# Fitting a nanobody to a DUF3368 protein

A lone tryptophan sits on a helix in the binding site of our target, a DUF3368 domain-containing protein from Methanomicrobiales. The rest of the site mixes helices and loops, with many hydrophobic side chains and a few charged ones.

Target sequence: MQIVDLEPGQVSEIYKLHREHRGLSYRDLSAFVLARDTQAVLVTGDGHLRMMAGKNGVTCHGTLWVLDALVDAGILTGPHAADALRTMQANNRWLPKTECEARIRTWKP

The binder is a 113-residue nanobody, starting as: DVQLVESGGGLVQPGGSLRLSCAASESIISYYIMAWYRQGPGEQRELVAVIFGEDNAYYADSVKGRFTISRDNAKNMVYLLMSNLRPEDTAVYYCNRFKGEPWGQGTQVTVSS

Backbone model:
């Protein structure tokens, strides 16, 4: 069971990626490589990690996508998602204002 | 690959509490939506709770106010604190990345008087 170790090829690749992406940690790069190789969705607010994931075909999403997915899954109602997004906006200025407001209008008309 | 091992299930009386644990094999759970699911006898697996980002947590209506999902990124642990348990909470509980595979063996929770 290979549950705590990356494959040697993955470790080598992470080391090379770190030299190319000094702003990303080894943990960031490990998460990227694992998401790519397991076809998992990566969730991060780090702009560099999101850009690298996108260039390499790794599905990477931010907060808005997660809220959309939770509404679609029936975990959140529209109004609850809108309230959650308002709270997140108050705590995080970089969230895309126009896209957030569009979601809120849809979820809490 | 990331391995997730569930534990902490058991037999409990209605109104009781349990804390489920999920141990991850890698120090990366903060980069994913982590989730608890459950599957009752003869039922489909259903999403119970999720946690992501700066500890944003959300719950299915059936458990809201009674269950709390949390995580400890330093220990690679995800938790589900279940309070005021009811017979209908009886299920095998699974920890996974949201929409992730593969599934672990889960941990059985039985709520019976």
């Amino acid at each position: 069971m290979q549950i705590v170790d990356l494959e040697p090829g993955q470790v080598s690749e992470i080391y090379k990626l770190h030299r190319e992406h000094r702003g990303l940690s080894y943990r960031d790069l490990s998460a990227f490589v694992l998401a790519r190789d397991t076809q998992a969705v990566l969730v991060t607010g780090d702009g560099h990690l999101r850009m690298m994931a996108g260039k390499n075909g790794v599905t990477c999403h931010g907060t808005l996508w997660v809220l959309d997915a939770l509404v679609d899954a029936g975990i959140l109602t529209g109004p609850h998602a809108a309230d959650a997004l308002r709270t997140m906006q108050a705590n995080n200025r970089w969230l895309p204002k126009t896209e957030c407001e569009a979601r809120i209008r849809t979820w809490k008309p | 690959d990331v391995q997730l091992v569930e534990s902490g299930g058991g037999l409990v009386q209605p109104g009781g509490s349990l804390r489920l644990s999920c141990a991850a094999s890698e120090s990366i759970i903060s980069y994913y939506i982590m989730a608890w699911y459950r599957q009752g006898p003869g039922e489909q697996r259903e999403l119970v709770a999720v946690i992501f980002g700066e500890d944003n947590a959300y719950y299915a209506d059936s458990v809201k106010g009674r269950f709390t999902i949390s995580r400890d990124n330093a220990k690679n642990m995800v938790y589900l604190l279940m309070s005021n348990l009811r017979p209908e909470d009886t299920a095998v509980y699974y920890c996974n990345r949201f929409k992730g595979e593969p599934w672990g063996q889960g941990t059985q929770v039985t709520v019976s008087s």

Structures and binding outcomes here are all computed rather than measured. Residues are numbered sequentially along each chain, not by an antibody scheme. Each variant is made from the best design so far, called the parent, and compared with it.

1. Y31P replaces a CDR1 tyrosine that lies against target R27, D28, A31 and L49, hydrogen bonds to D28, and pairs backbones with target V43. The takeaway: predicted binding deteriorates, so the parent stays. No reliable pose emerges. Proline lacks both the aromatic ring and a backbone NH, so it may undermine packing and backbone pairing together.

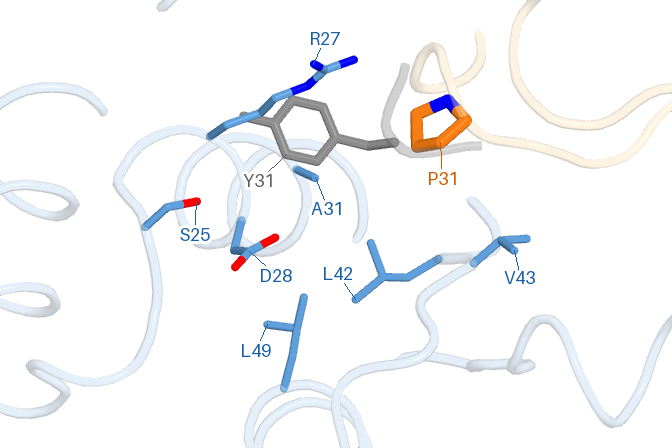
Y31P beside target R27, D28, A31, V43 and L49, with the old side chain gray, the new one orange and target residues blue. The close-ups each come from a single predicted structure, whose polar contacts are dashed; a bond that most other predictions lack is treated as absent in the text.

2. V50S changes a CDR2 valine resting on target L70. Should it be adopted, the target is expected to be held more weakly, so valine stays. The variant cannot be placed confidently, but a small polar serine is probably a poor partner for leucine.

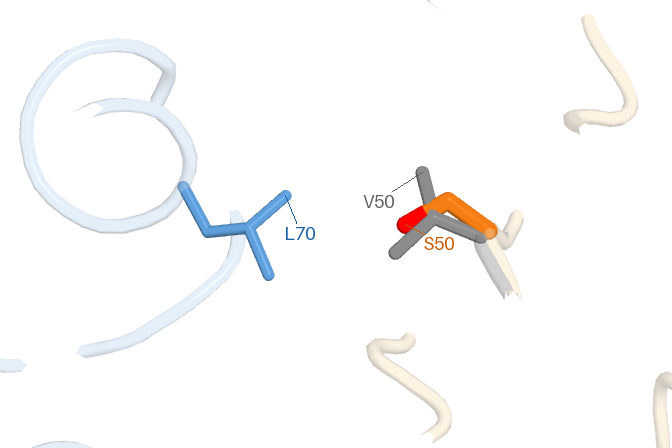
V50S near target L70, overlaid on the parent's pose.

3. D55G removes a CDR2 aspartate with no lasting target contact. Predicted affinity decreases relative to the parent, which is retained. The pose is uncertain, and the contacts do not explain the loss.

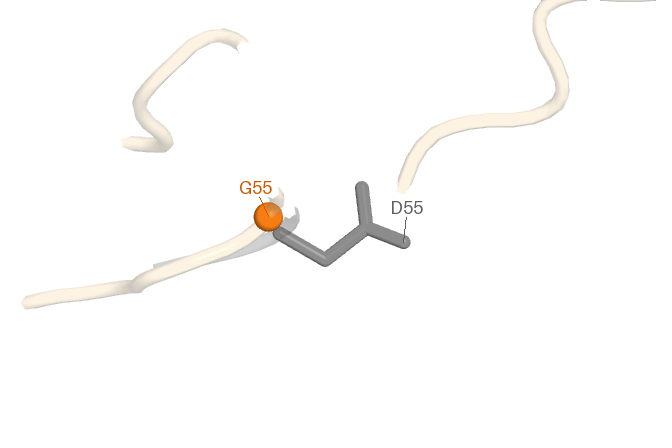
D55G overlaid on the parent's pose, with no target residue close enough to draw.

4. S30E, Y31H, Y58T and Y59G arrive together. In CDR1, S30 grazes target R27 and V43, while Y31 sits by target D28. In CDR2, Y58 covers target L67, L70, L76, A84 and M88, and Y59 brushes target I75. Provided all four mutations are present, the modelled hold tightens, making this the parent. Binder E30 forms a salt bridge with target R27, though near the like charge of D28, and binder H31 keeps hydrogen bonds to target D28 and V43. Binder T58 touches target L76 and, along with the G59 backbone, hydrogen bonds to target H80. Framework D61 gains bonds to target I75 and T77. These polar links may outweigh the lost aromatic packing, but no single mutation can take the credit.

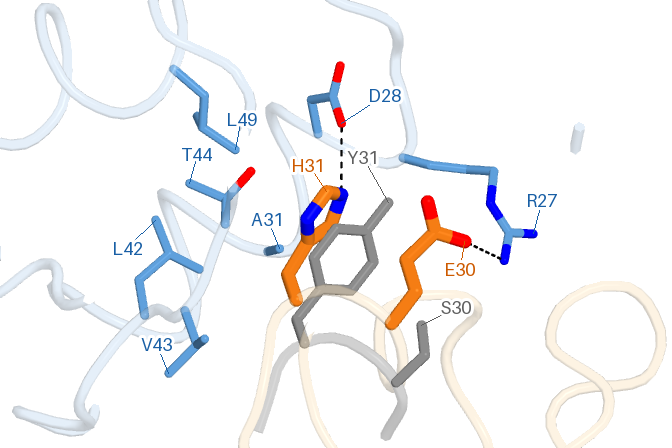
Y31H and S30E among target R27, D28, A31, L42, V43 and L49.

5. F52M swaps a CDR2 phenylalanine nestled against target V43, T63, V66 and M88. Computed binding, given this mutation, stays about level, and the parent keeps F52. Methionine reaches the same residues except V43, suggesting that a flexible hydrophobic chain can do most of the ring's job.

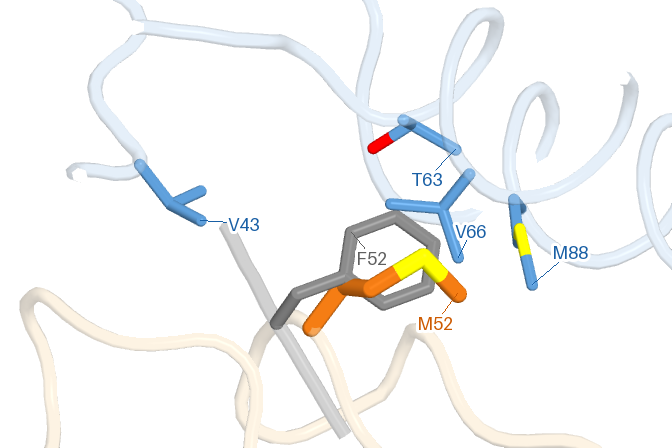
F52M with target V43, T63, V66 and M88.

6. Y32I replaces a CDR1 tyrosine that touches target A31, A35 and A40 and hydrogen bonds to the backbone of A31 and A35. Here the takeaway is weaker predicted binding, so Y32 stays. There is no dependable pose, but isoleucine probably suffers from its shorter reach and missing hydroxyl.

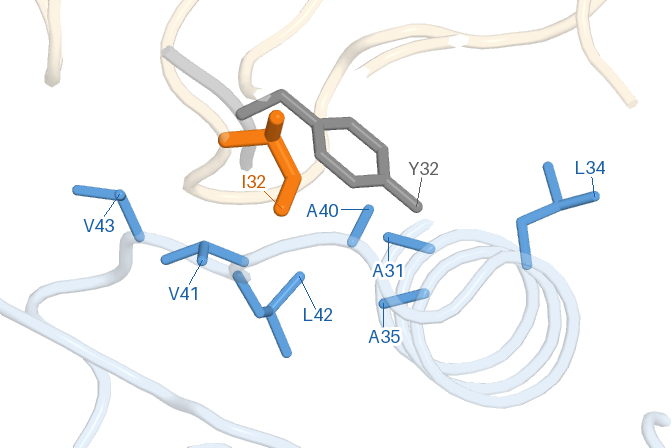
Y32I overlaid on the parent's pose, near target A31, A35 and A40.

7. E54P alters a CDR2 glutamate that only skims target N92. Should proline be adopted, the target is predicted to be held about equally tightly, and the parent stands. Proline makes no steady contact, while binder E26 comes near the like charge of target D5. The glutamate apparently contributes little.

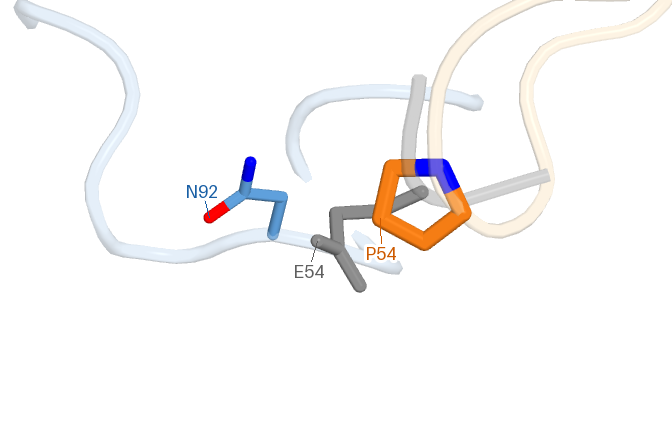
E54P beside target N92.

8. E30M replaces the binder glutamate that pairs with target R27 and sits close to target D28. Modelled affinity roughly matches the parent's, so E30 remains. Methionine only grazes R27. Losing an attraction and a repulsion together may leave little net change.

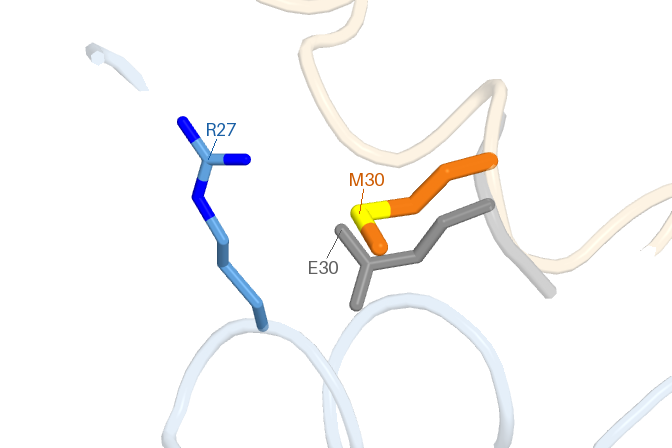
E30M beside target R27.

9. F52Y adds a hydroxyl to the binder ring lying on target V43, T63, V66 and M88. With tyrosine present, the hold is expected to loosen, and the mutation is dropped. No trustworthy pose results. This mostly nonpolar patch may offer the hydroxyl neither room nor a suitable partner.

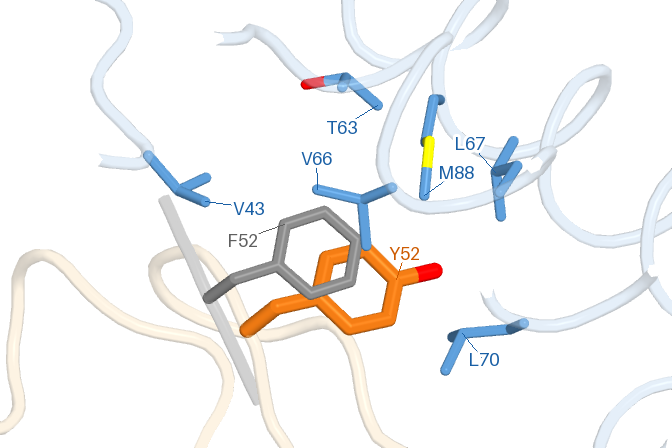
F52Y among target V43, T63, V66, L67, L70 and M88.

10. I33V trims a CDR1 isoleucine touching target V43, W65 and V66. Predicted binding rises, and this variant becomes the parent. Valine keeps V43 and V66 but gives up W65. Binder F52 loses target V43, and binder E26 approaches the like-charged target D5. A smaller hydrophobe may sit more comfortably, though these contacts do not account for the gain.

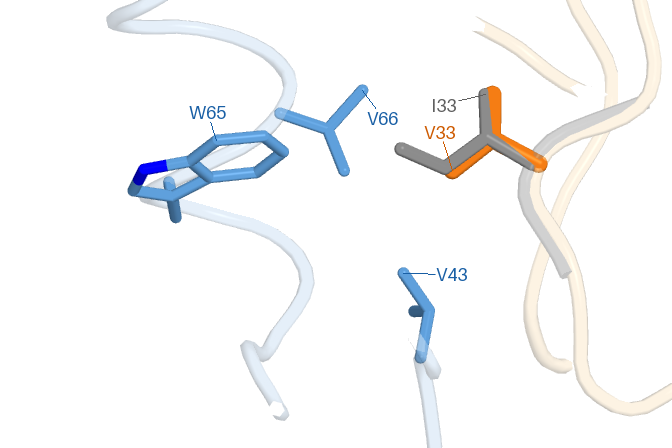
I33V with target V43, W65 and V66.

11. F52R puts arginine where the binder's phenylalanine meets target T63, V66 and M88. The takeaway: computed binding deteriorates sharply, and F52 stays. The pose is unresolved, but burying a charge among nonpolar side chains is a likely cost.

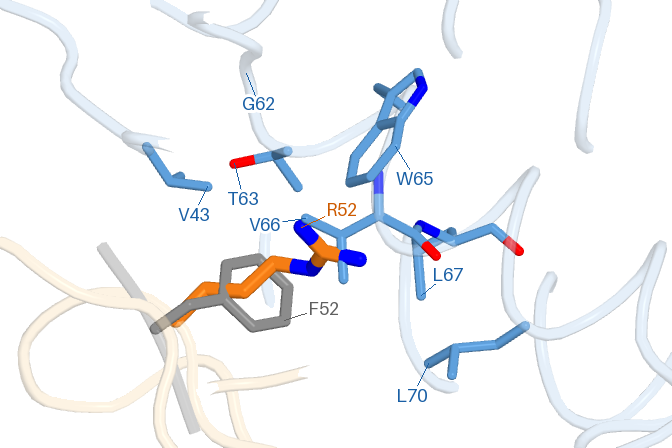
F52R overlaid on the parent's pose, near target V43, T63, W65 and V66.

12. V33N exchanges the binder valine resting on target V43 and V66 for asparagine. Should it be adopted, the target is predicted to be held far more weakly, so valine remains. No convincing pose is found. The side chains are similar in size, which points to polarity as the problem.

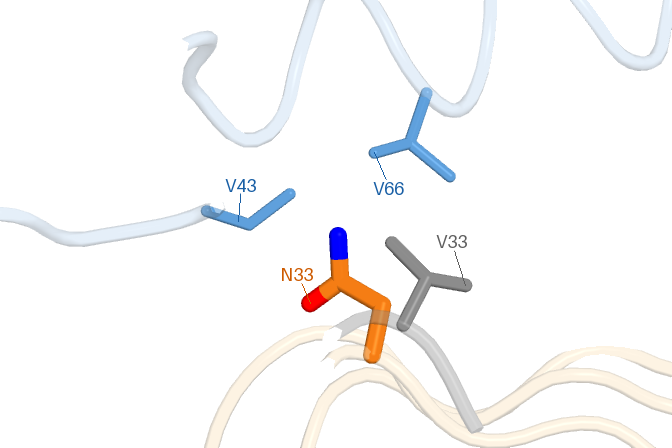
V33N overlaid on the parent's pose, beside target V43 and V66.

13. D55G returns on the current parent, where the aspartate still has no stable target contact. Predicted affinity increases, making this the new parent. Glycine makes no steady contact either, but binder E26 leaves target D5 for a salt bridge with target R27, and binder S27 meets target S30. The effect is probably indirect, perhaps through loop flexibility, and the contrast with variant 3 suggests it depends on the surrounding sequence.

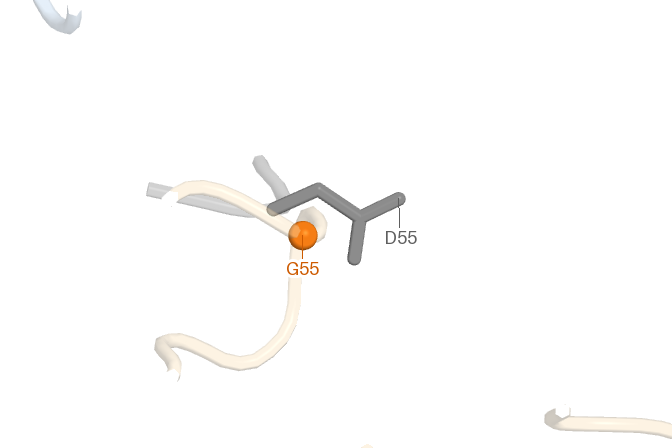
D55G, with no target residue near enough to show.

14. G59D adds an acidic side chain to a binder glycine that lightly touches target L76 and H80. Provided it is present, the modelled hold stays about the same, so the parent is unchanged. The D59 backbone bonds to H80, but binder F52, R97 and K99 lose their respective contacts with target V43, T38 and W65. Gains and losses may cancel.

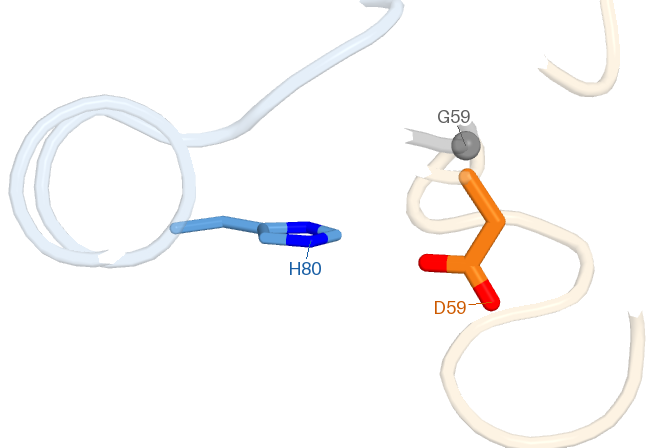
G59D beside target H80.

15. E30G, Y32I, E54V and F98L come as a set. Binder E30 pairs with target R27, Y32 lies against target A31, A35, V41 and L42, and E54 skims target N92. In CDR3, F98 covers target W65, V66, A69 and L70. Given these mutations, predicted binding drops steeply, and none is kept. The variant has no reliable pose. Losing both aromatic side chains is a plausible cause, but only Y32I has been tested alone.

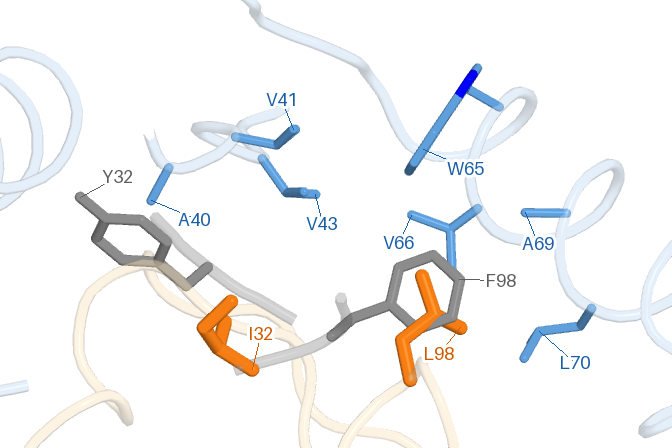
Y32I and F98L with target A40, V41, V43, W65, V66, A69 and L70.

16. Y32A strips away the binder ring that contacts target A31, A35, V41 and L42, along with its hydrogen-bonding hydroxyl. The takeaway is that modelled binding deteriorates, so tyrosine stays. Alanine finds no steady partner and the pose shifts, separating binder E26, S27 and H31 from their packing against target R27, S30 and A31. The tyrosine seems to help position CDR1.

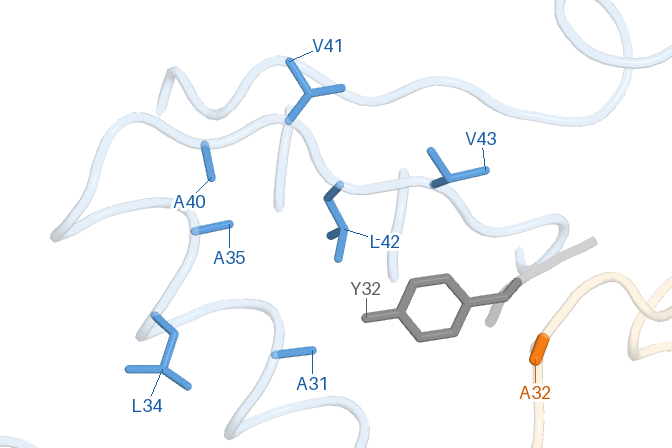
Y32A near target A31, A35, V41 and L42.

17. I29S changes a CDR1 isoleucine with no consistent target contact. Should it be adopted, the target is expected to be held far more tightly, and this becomes the parent. Serine settles against target R27, which also gains a backbone hydrogen bond involving framework N73. Binder E26 and D61 lose packing against target R27 and L76, respectively. Removing unused bulk may let this part of the binder fit better around the arginine.

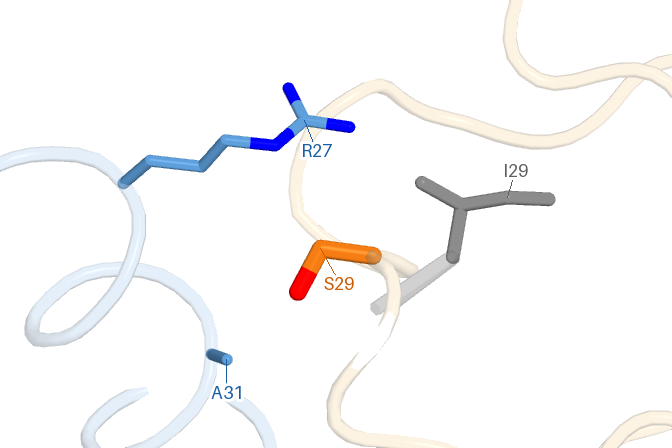
I29S with target R27 and A31.

18. Y32V shortens the binder tyrosine that bonds to the backbone of target A31 and A35 and leans on V41 and L42. Computed affinity decreases relative to the parent, which is retained. Valine only brushes target A40 and V41, and the pose shifts. New contacts form with target A31, T38 and A40, while binder V2 and S27 lose target L34 and binder S25 loses packing against target D5. Hydrophobicity alone again seems unable to replace tyrosine's reach and hydrogen bonding.

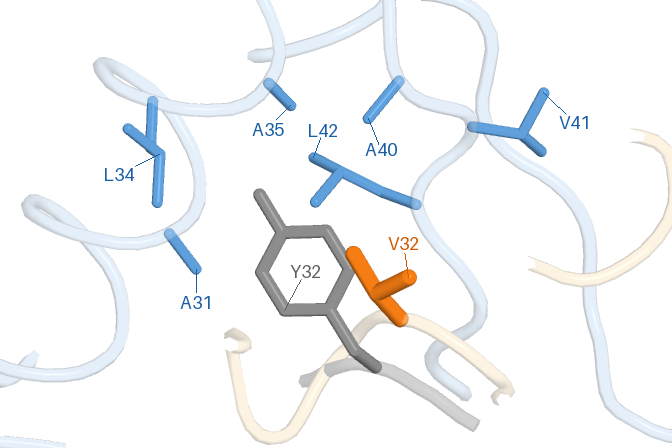
Y32V near target A31, L34, A35, A40, V41 and L42.

The best design is variant 17, which carries I29S, S30E, Y31H, I33V, D55G, Y58T and Y59G. It is predicted to bind far better than the start, with a confidently modelled interface.

Final sequence: DVQLVESGGGLVQPGGSLRLSCAASESISEHYVMAWYRQGPGEQRELVAVIFGEGNATGADSVKGRFTISRDNAKNMVYLLMSNLRPEDTAVYYCNRFKGEPWGQGTQVTVSS

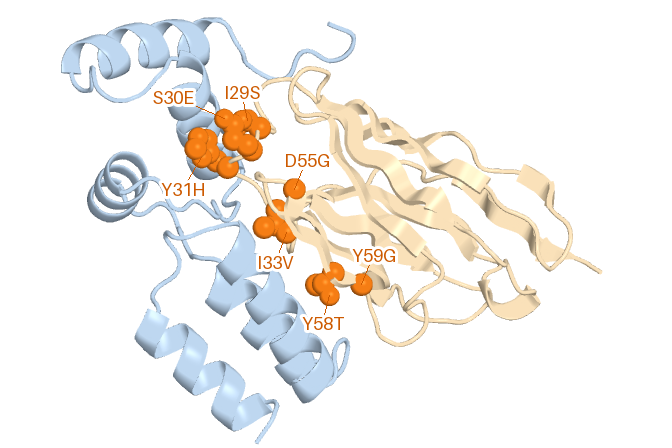
The final complex, with the target pale blue, the binder pale orange and side chains that differ from the start as orange spheres.

What does this target want from a binder? The predictions favor a CDR1 that combines close packing with hydrogen bonds. Binder position 32 prefers tyrosine, which reaches the target backbone at A31 and A35. Binder H31 bonds to target D28 and T44 while pairing backbones with V43. Near target R27, serine does much better than isoleucine at binder position 29, while glutamate and methionine perform alike at 30.

Across the target's hydrophobic patch of V43, W65, V66, L70 and M88, the predictions favor nonpolar binder residues: valine at 33 and 50, and phenylalanine or methionine at 52. Binder F98 also covers this patch, and binder T58 and D61 hydrogen bond to target H80 nearby, although none of these three is tested alone.

The binder changes predicted to hurt are proline at 31, smaller aliphatic residues at 32, and polar or charged groups at 33, 50 or 52. Glycine at 55 hurts one parent and helps another, so it needs checking in each new context.